Editing a nanobody against a bacterial CBS domain-containing protein

Target sequence: MTHELLSVEPTILVQDAVQLMDKHNIGALAILSPIQDLLGIFTERDLLRRVIAKKLDPAKTKIEQVMTPKVMVAQASDNAMDLVEVMFREKFRHLPVVDGRKIVGIISLKDFYKCLLQKQL

Starting nanobody: EVQLQESGGGLVQAGGSLRLSCAASGSTDDIFTMGWYRQAPGKQREVVAVISSVGEIYYVDSVKGRFTISRDNAKNTVYLQMNSLKPEDTAVYYCNVRQYINPSKGEWGKGTLVTVSS

Predicted complex (target, then binder):
Amino acid sequence: MTHELLSVEPTILVQDAVQLMDKHNIGALAILSPIQDLLGIFTERDLLRRVIAKKLDPAKTKIEQVMTPKVMVAQASDNAMDLVEVMFREKFRHLPVVDGRKIVGIISLKDFYKCLLQKQL
Amino acid sequence: EVQLQESGGGLVQAGGSLRLSCAASGSTDDIFTMGWYRQAPGKQREVVAVISSVGEIYYVDSVKGRFTISRDNAKNTVYLQMNSLKPEDTAVYYCNVRQYINPSKGEWGKGTLVTVSS
Repeated sequence: MTHELLSVEPTILVQDAVQLMDKHNIGALAILSPIQDLLGIFTERDLLRRVIAKKLDPAKTKIEQVMTPKVMVAQASDNAMDLVEVMFREKFRHLPVVDGRKIVGIISLKDFYKCLLQKQL
Repeated sequence: EVQLQESGGGLVQAGGSLRLSCAASGSTDDIFTMGWYRQAPGKQREVVAVISSVGEIYYVDSVKGRFTISRDNAKNTVYLQMNSLKPEDTAVYYCNVRQYINPSKGEWGKGTLVTVSS
């Protein structure tokens, strides 16, 4: 299950990145090279823990300084319930999804909860 | 939707120069990258140069030092200055734009032919 992917360059300022997150109502974004290599992810939790709690100035902080680098990724073909187990066990709330080498989305535990609730109803 | 207007291709002798330009119009508010790809006969389309809205640049190794990409954000226009052209640079050159949302589904120009004669 793939959602709208918000992606930014590693040198974007946190202030500008969070404005994009707010504009598109998206809680996580991918950090990509100009040729779309995945460099990391940045989430609302990273904003809380690595920017605001650390009293960094979002207008002077590059996202690469506060992102989560070298993230685990899912393949688009992976089994959804296996991914939910991994995310829960490893305490990931967000997991980037790739199709081959290209990132195509970021999924959240919230997305899986919605799917599970719809299945029981 | 983004519309792309390319210009600047043509025939040039080896060692010569060309300048490509591509103007984007339409839904241009959230452009992430603009760039140039090329496709030679019988080959797959390959990246040549890409520039982000904040000035991050990539060049394929074969063009480094000879090609210069630049971008005018106010005009949503990307340029490729191609110097010291070689016959191996002969290809159709495609303008590409990717937005911050779903950048894997980039927008493509119609292409402009660059022919470099020996």

The site was mostly loop, centred on target residues Glu4 to Ile12 and Ser33 to Gln36, with Leu20 from a helix and Leu32 from a strand. The nanobody, numbered sequentially along its chain, laid CDR3 along the first stretch and met both stretches with CDR1 and CDR2. All structures and effects of edits were computed by prediction, not measured. Each mutant was made from, and compared with, the best design so far, called the parent.

With P103L, predicted affinity fell sharply. The binder's Pro103, in CDR3, had rested against target Leu5 and Ser7, whereas the mutant had no reliable binding pose. Leucine is larger and leaves the backbone freer, so it may have crowded the site or loosened the loop.

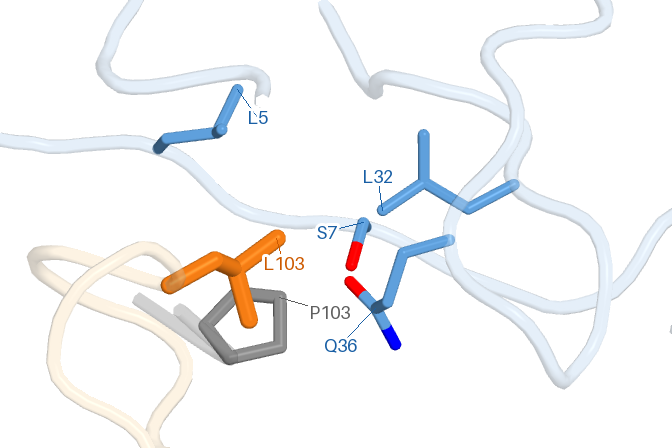
P103L near target Leu5, Ser7, Leu32 and Gln36, with the old side chain gray, the new one orange and target residues blue. Here and below, any dashes link polar atoms that lie close in one sampled model; the text goes by what most predictions agree on, which may be fewer bonds.

D30S/S53K/Y58M lowered predicted affinity greatly. The binder's Asp30 had formed a salt bridge with target Lys23 and a hydrogen bond with His24, its Ser53 had hydrogen-bonded to Glu9, and its Tyr58 had lain against Pro34 and Ile35. No dependable pose emerged, and the three edits could not be judged separately.

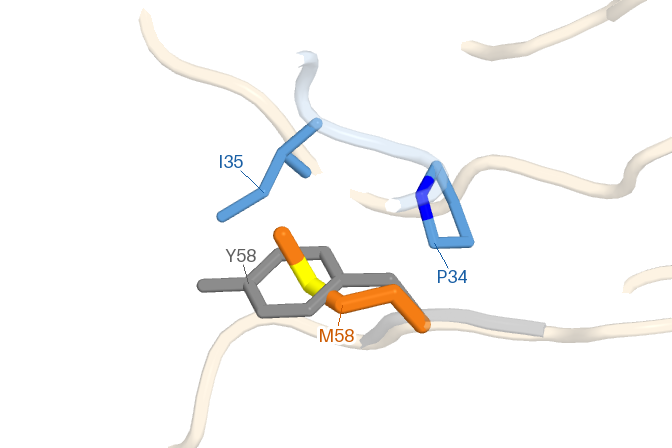
Y58M laid onto the parent's pose, beside target Pro34 and Ile35.

Y100I/I101V/P103M brought a steep fall in predicted affinity. The binder's Tyr100 had paired its backbone with target Ser7, touched Val8 and Leu20, and hydrogen-bonded to Glu9, while its Ile101 had met Glu4, Leu6 and His24. The mutant could not be placed with confidence, perhaps because so much of CDR3's contact surface changed together.

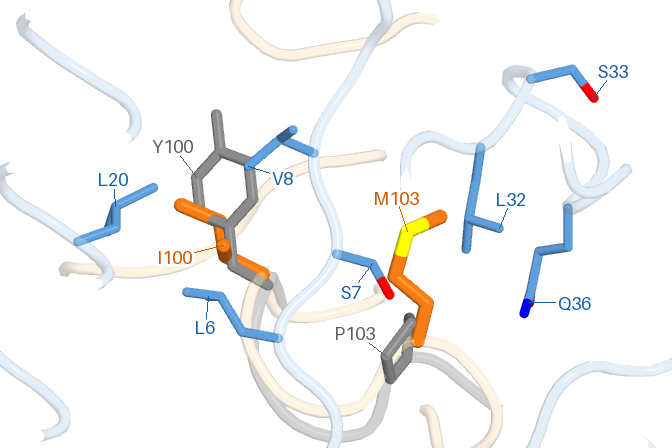
P103M and Y100I laid onto the parent's pose, near target Ser7, Val8, Leu20 and Leu32.

Predicted affinity dropped far below the parent's with E56S. The binder's Glu56, in CDR2, had lain along target Glu9, Pro10 and Thr11, hydrogen-bonding to both the side chain and backbone of Thr11. Serine was probably too short to reach them, though the uncertain pose could not confirm this.

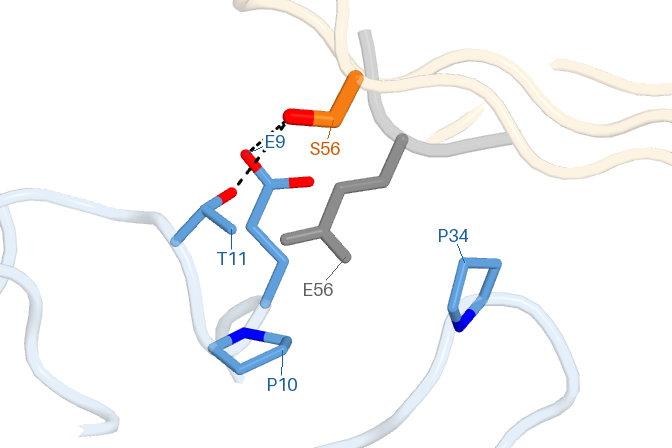
E56S beside target Glu9, Pro10 and Thr11.

V50Q/S52A/Y58H caused a large fall in predicted affinity and left no credible pose. The binder's Val50 had touched target Pro34, its Tyr58 had covered Pro34 and Ile35, and its Ser52 had only grazed Glu9. More polar side chains plausibly suited that nonpolar patch poorly, but no edit was tested alone.

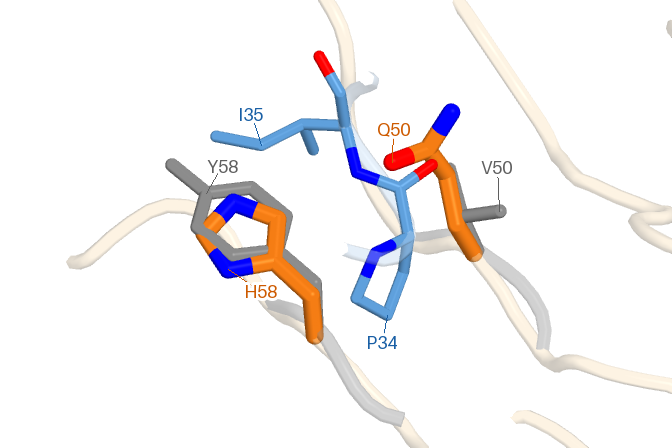
Y58H and V50Q laid onto the parent's pose, facing target Pro34 and Ile35.

For F32Y, predicted affinity fell a long way. The binder's Phe32, in CDR1, had nestled among target Ser7, Val8, Glu9 and Leu32, and the mutant lacked a trustworthy pose. Tyrosine adds only a hydroxyl, but a polar group at the ring's tip may have been awkward to accommodate there.

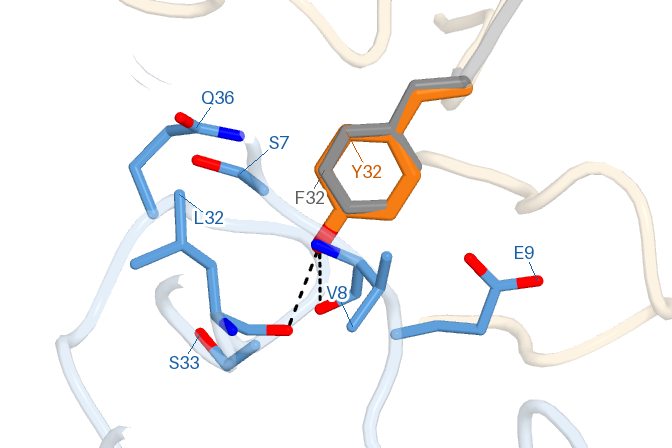
F32Y among target Ser7, Val8, Glu9 and Leu32.

Y100P sent predicted affinity sharply down, and the pose became unreliable. Proline lacks the binder tyrosine's reach toward target Glu9 and Leu20. It also has no backbone NH and restricts the chain's shape, which could have disrupted the backbone pairing with target Ser7.

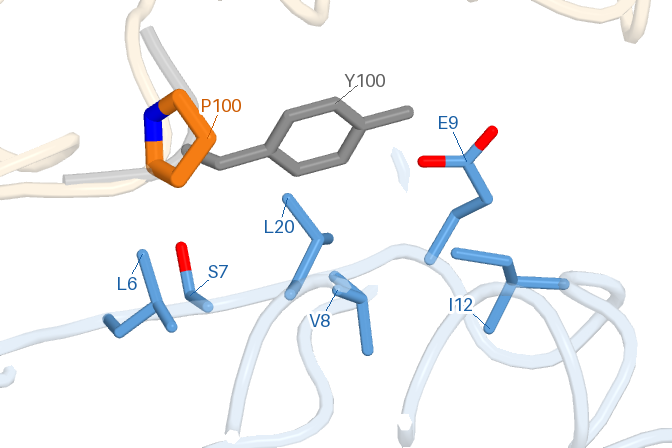
Y100P near target Ser7, Val8, Glu9 and Leu20.

With S104N, predicted affinity rose. The binder's Ser104, in CDR3, had only brushed target Gln36 and Ile103. Asparagine lay against target Lys102 and hydrogen-bonded to the backbone of target Ile103, so its longer polar side chain seemed to supply an extra anchor. The binder's Tyr100 also gained packing on Glu9 and Ile12, while its Asp30 gained contact with Leu20 and lost the bond to His24. This mutant became the parent.

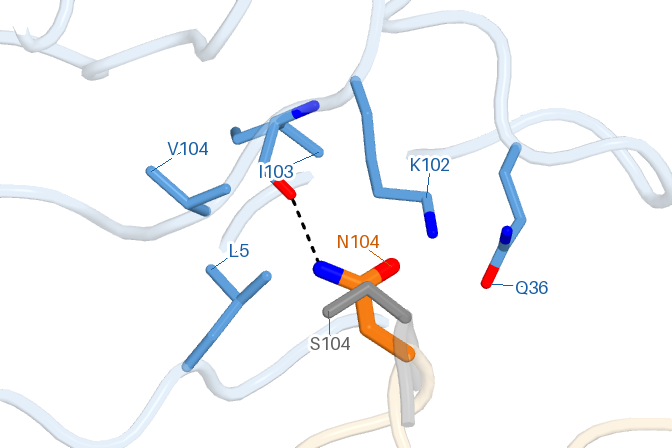
S104N near target Gln36, Lys102 and Ile103.

Y100W cut predicted affinity heavily. The binder's Tyr100 now fitted against target Val8, Glu9, Ile12 and Leu20, with a hydrogen bond to Glu9. Tryptophan gave no convincing pose, possibly because its broad, rigid rings could not fit that space while still bonding to the glutamate.

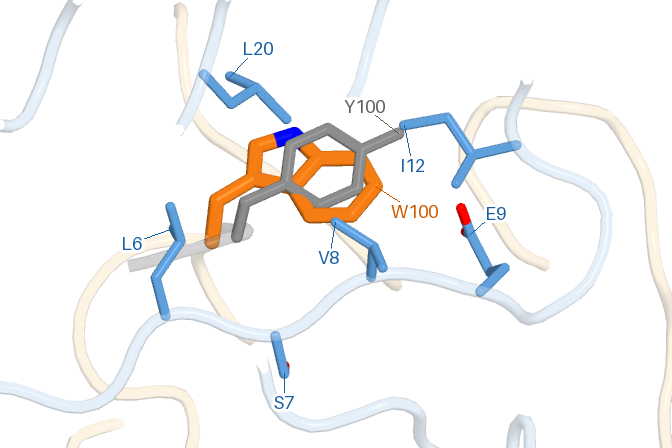
Y100W near target Val8, Glu9, Ile12 and Leu20.

Predicted affinity fell steeply with N102R. The binder's Asn102 had touched target Glu4 and made two hydrogen bonds to the backbone of Leu5, one through its own backbone. Arginine might have paired with Glu4, but no reliable pose formed. In this parent's loop, the compact amide may have been needed to hold Leu5.

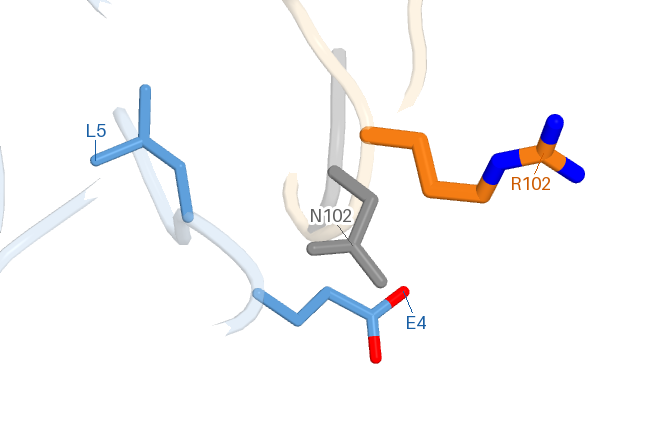
N102R beside target Glu4 and Leu5.

F32W left predicted affinity about level. The binder's Trp32 kept contact with target Leu32, reached Gln36 and hydrogen-bonded to Glu9, but gave up phenylalanine's packing on Ser7, Val8 and Glu9. Its Tyr100 gained a bond to Ser7, while its Asp30, Tyr58 and Pro103 lost contact with Leu20, Pro34 and Ser7, respectively. Gains and losses apparently cancelled, and the edit was not kept.

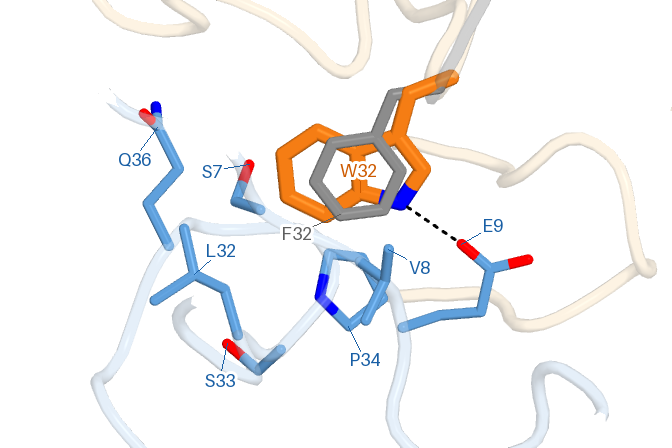
F32W near target Glu9, Leu32 and Gln36.

S52N/Y58F/N104G produced a large drop in predicted affinity, with no dependable pose. Glycine removed the binder side chain that had reached target Lys102 and Ile103, and may have made CDR3 floppier. The CDR2 edits, near target Glu9, Pro34 and Ile35, could also have contributed.

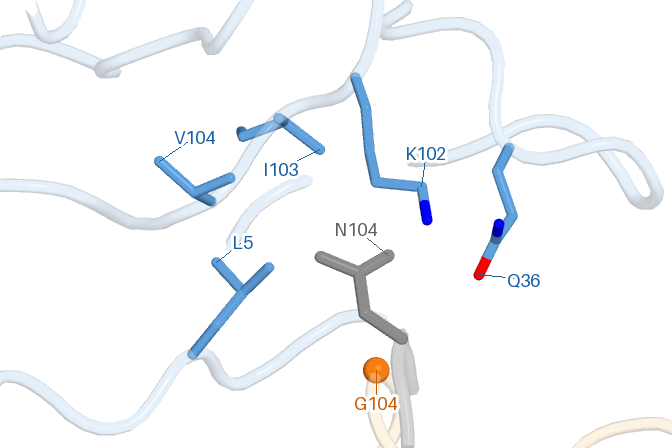
N104G laid onto the parent's pose, near target Lys102 and Ile103.

When F32Y was made in the parent carrying S104N, predicted affinity fell, though less severely than before. The binder's Tyr32 stayed against target Val8 and Glu9 and hydrogen-bonded to the backbones of Leu32 and Ser33, but no longer packed on Ser7 or Leu32. Its Asp30 lost Leu20, and its Tyr100 lost Ile12. The new bonds apparently did not repay the lost packing.

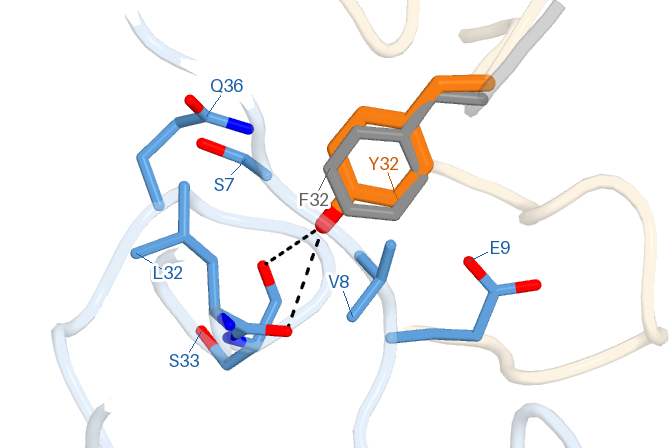
F32Y near target Val8, Glu9, Leu32 and Ser33.

F32W/R98D/I101V pushed predicted affinity far down and gave no credible pose. F32W alone had been neutral, which pointed to the other edits or the combination. Aspartate replaced the binder's Arg98, which had leaned on target Gln36, adding negative charge near an already acidic stretch. Valine shortened the side chain facing target Glu4, Leu6 and His24.

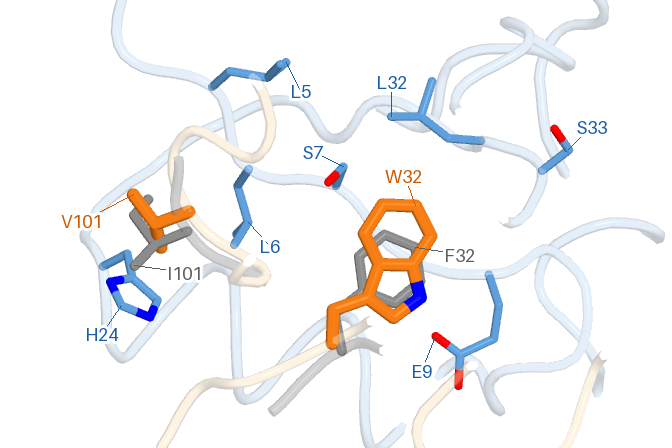
F32W and I101V near target Leu6, Glu9, His24 and Leu32.

With I101F/N102R/N104S, predicted affinity again fell sharply, and the pose was uncertain. The mutant put a bulky ring where the binder's Ile101 had met target Leu6 and His24, repeated an edit that had been costly alone, and undid the helpful S104N. Any of these might have accounted for the loss.

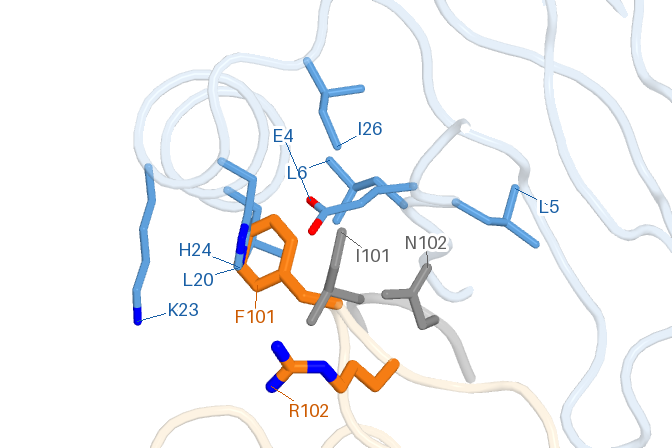
I101F and N102R laid onto the parent's pose, near target Glu4, Leu5, Leu6 and His24.

R98E/Y100K/P103V lowered predicted affinity. The binder's Lys100 kept the backbone pairing with target Ser7 and packed against it, but lost tyrosine's contacts with Val8, Glu9, Ile12 and Leu20, forming no salt bridge despite its charge. Its Glu98 scarcely reached Gln36, and its Asp30, Phe32 and Glu56 each shed a contact. Its Val103 kept Leu5 and Ser7 and added Leu32 and Gln36, so proline was not essential for a pose, but the losses seemed to dominate.

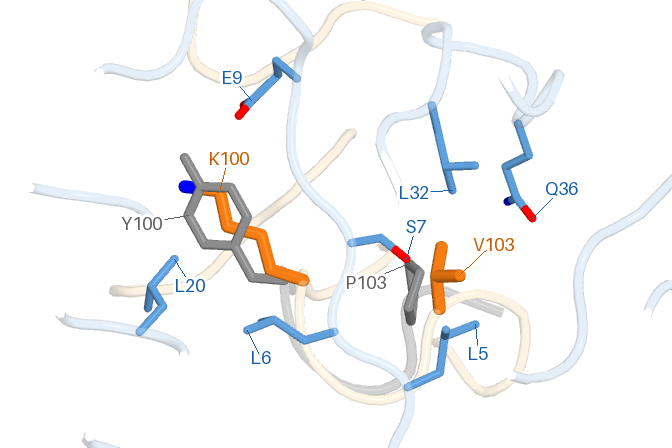
Y100K and P103V near target Leu5, Ser7, Glu9, Leu32 and Gln36.

Y100R/N102R/N104D raised predicted affinity. The pose shifted, and CDR3's backbone pairing moved two residues along the target. The binder's Arg100 now paired with Glu9 instead of Ser7, formed a salt bridge to that glutamate and lay against Ile12. Its Arg102 paired with Ser7 instead of Leu5, touched Leu6 and formed a salt bridge with Glu4. Its Asp104 left target Lys102 and Ile103 to hydrogen-bond with Ser7 and, through its backbone, with Gln36.

The binder's Phe32 traded target Ser7 for Pro10, Ser33 and Pro34, while its Asp30 lost Leu20 and the salt bridge to Lys23. Since N102R alone had been so costly, its arginine probably paid off only in the shifted arrangement, where both target glutamates found partners. No single edit could be credited, and all three were carried forward.

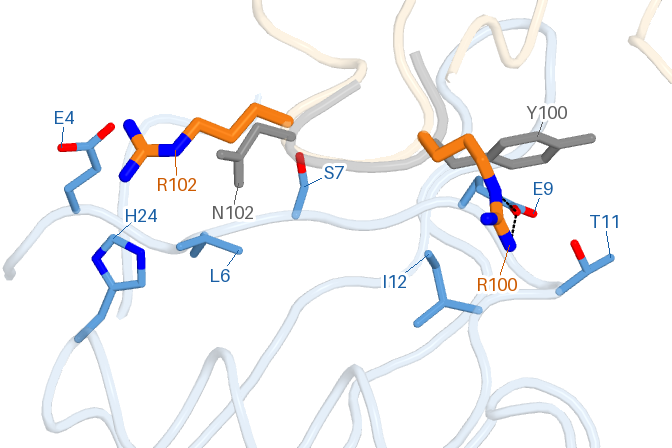
Y100R and N102R with the old binder laid onto the new pose, near target Glu4, Ser7, Glu9 and Ile12.

That mutant was the best design overall, differing from the start by Y100R/N102R/S104D. Its predicted affinity was far higher than the starting nanobody's, although its modelled interface carried only moderate confidence.

Final nanobody: EVQLQESGGGLVQAGGSLRLSCAASGSTDDIFTMGWYRQAPGKQREVVAVISSVGEIYYVDSVKGRFTISRDNAKNTVYLQMNSLKPEDTAVYYCNVRQRIRPDKGEWGKGTLVTVSS

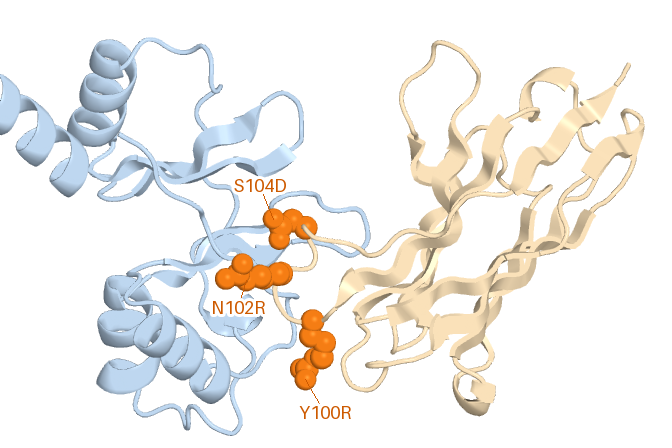
The whole final complex, with the target pale blue, the binder pale orange and side chains that differ from the start as orange spheres.

The predictions favored a CDR3 that paired its backbone with target Ser7 and Glu9 and offered long, positive side chains to the nearby glutamates. Binder Arg100 met Glu9, and Arg102 and Lys105 met Glu4, with the two arginines arriving as a set alongside Asp104. Position 104 favored a short hydrogen-bonding side chain, asparagine in the earlier pose and aspartate in the later one. Nonpolar contacts completed the interface: binder Ile101 on target Ile12 and Leu20, Pro103 on Val8 and Leu32, Phe32 on Pro10 and Pro34, Val50 on Pro34 and Ile35, and Tyr58 on Ile35. Binder Arg98 held target Gln36.

The predictions disfavored tyrosine at binder position 32, proline or tryptophan at 100, leucine at 103, serine at 56 and a lone arginine edit at 102. Acidic residues at 98 and replacements for Tyr58 appeared only in unfavorable combinations. All these cautions came from the earlier pose, and some may not transfer, since binder Glu56 was no longer a notable contact after the shift. Positive charge was favored where it reached a target glutamate while the loop kept its backbone pairing and packing.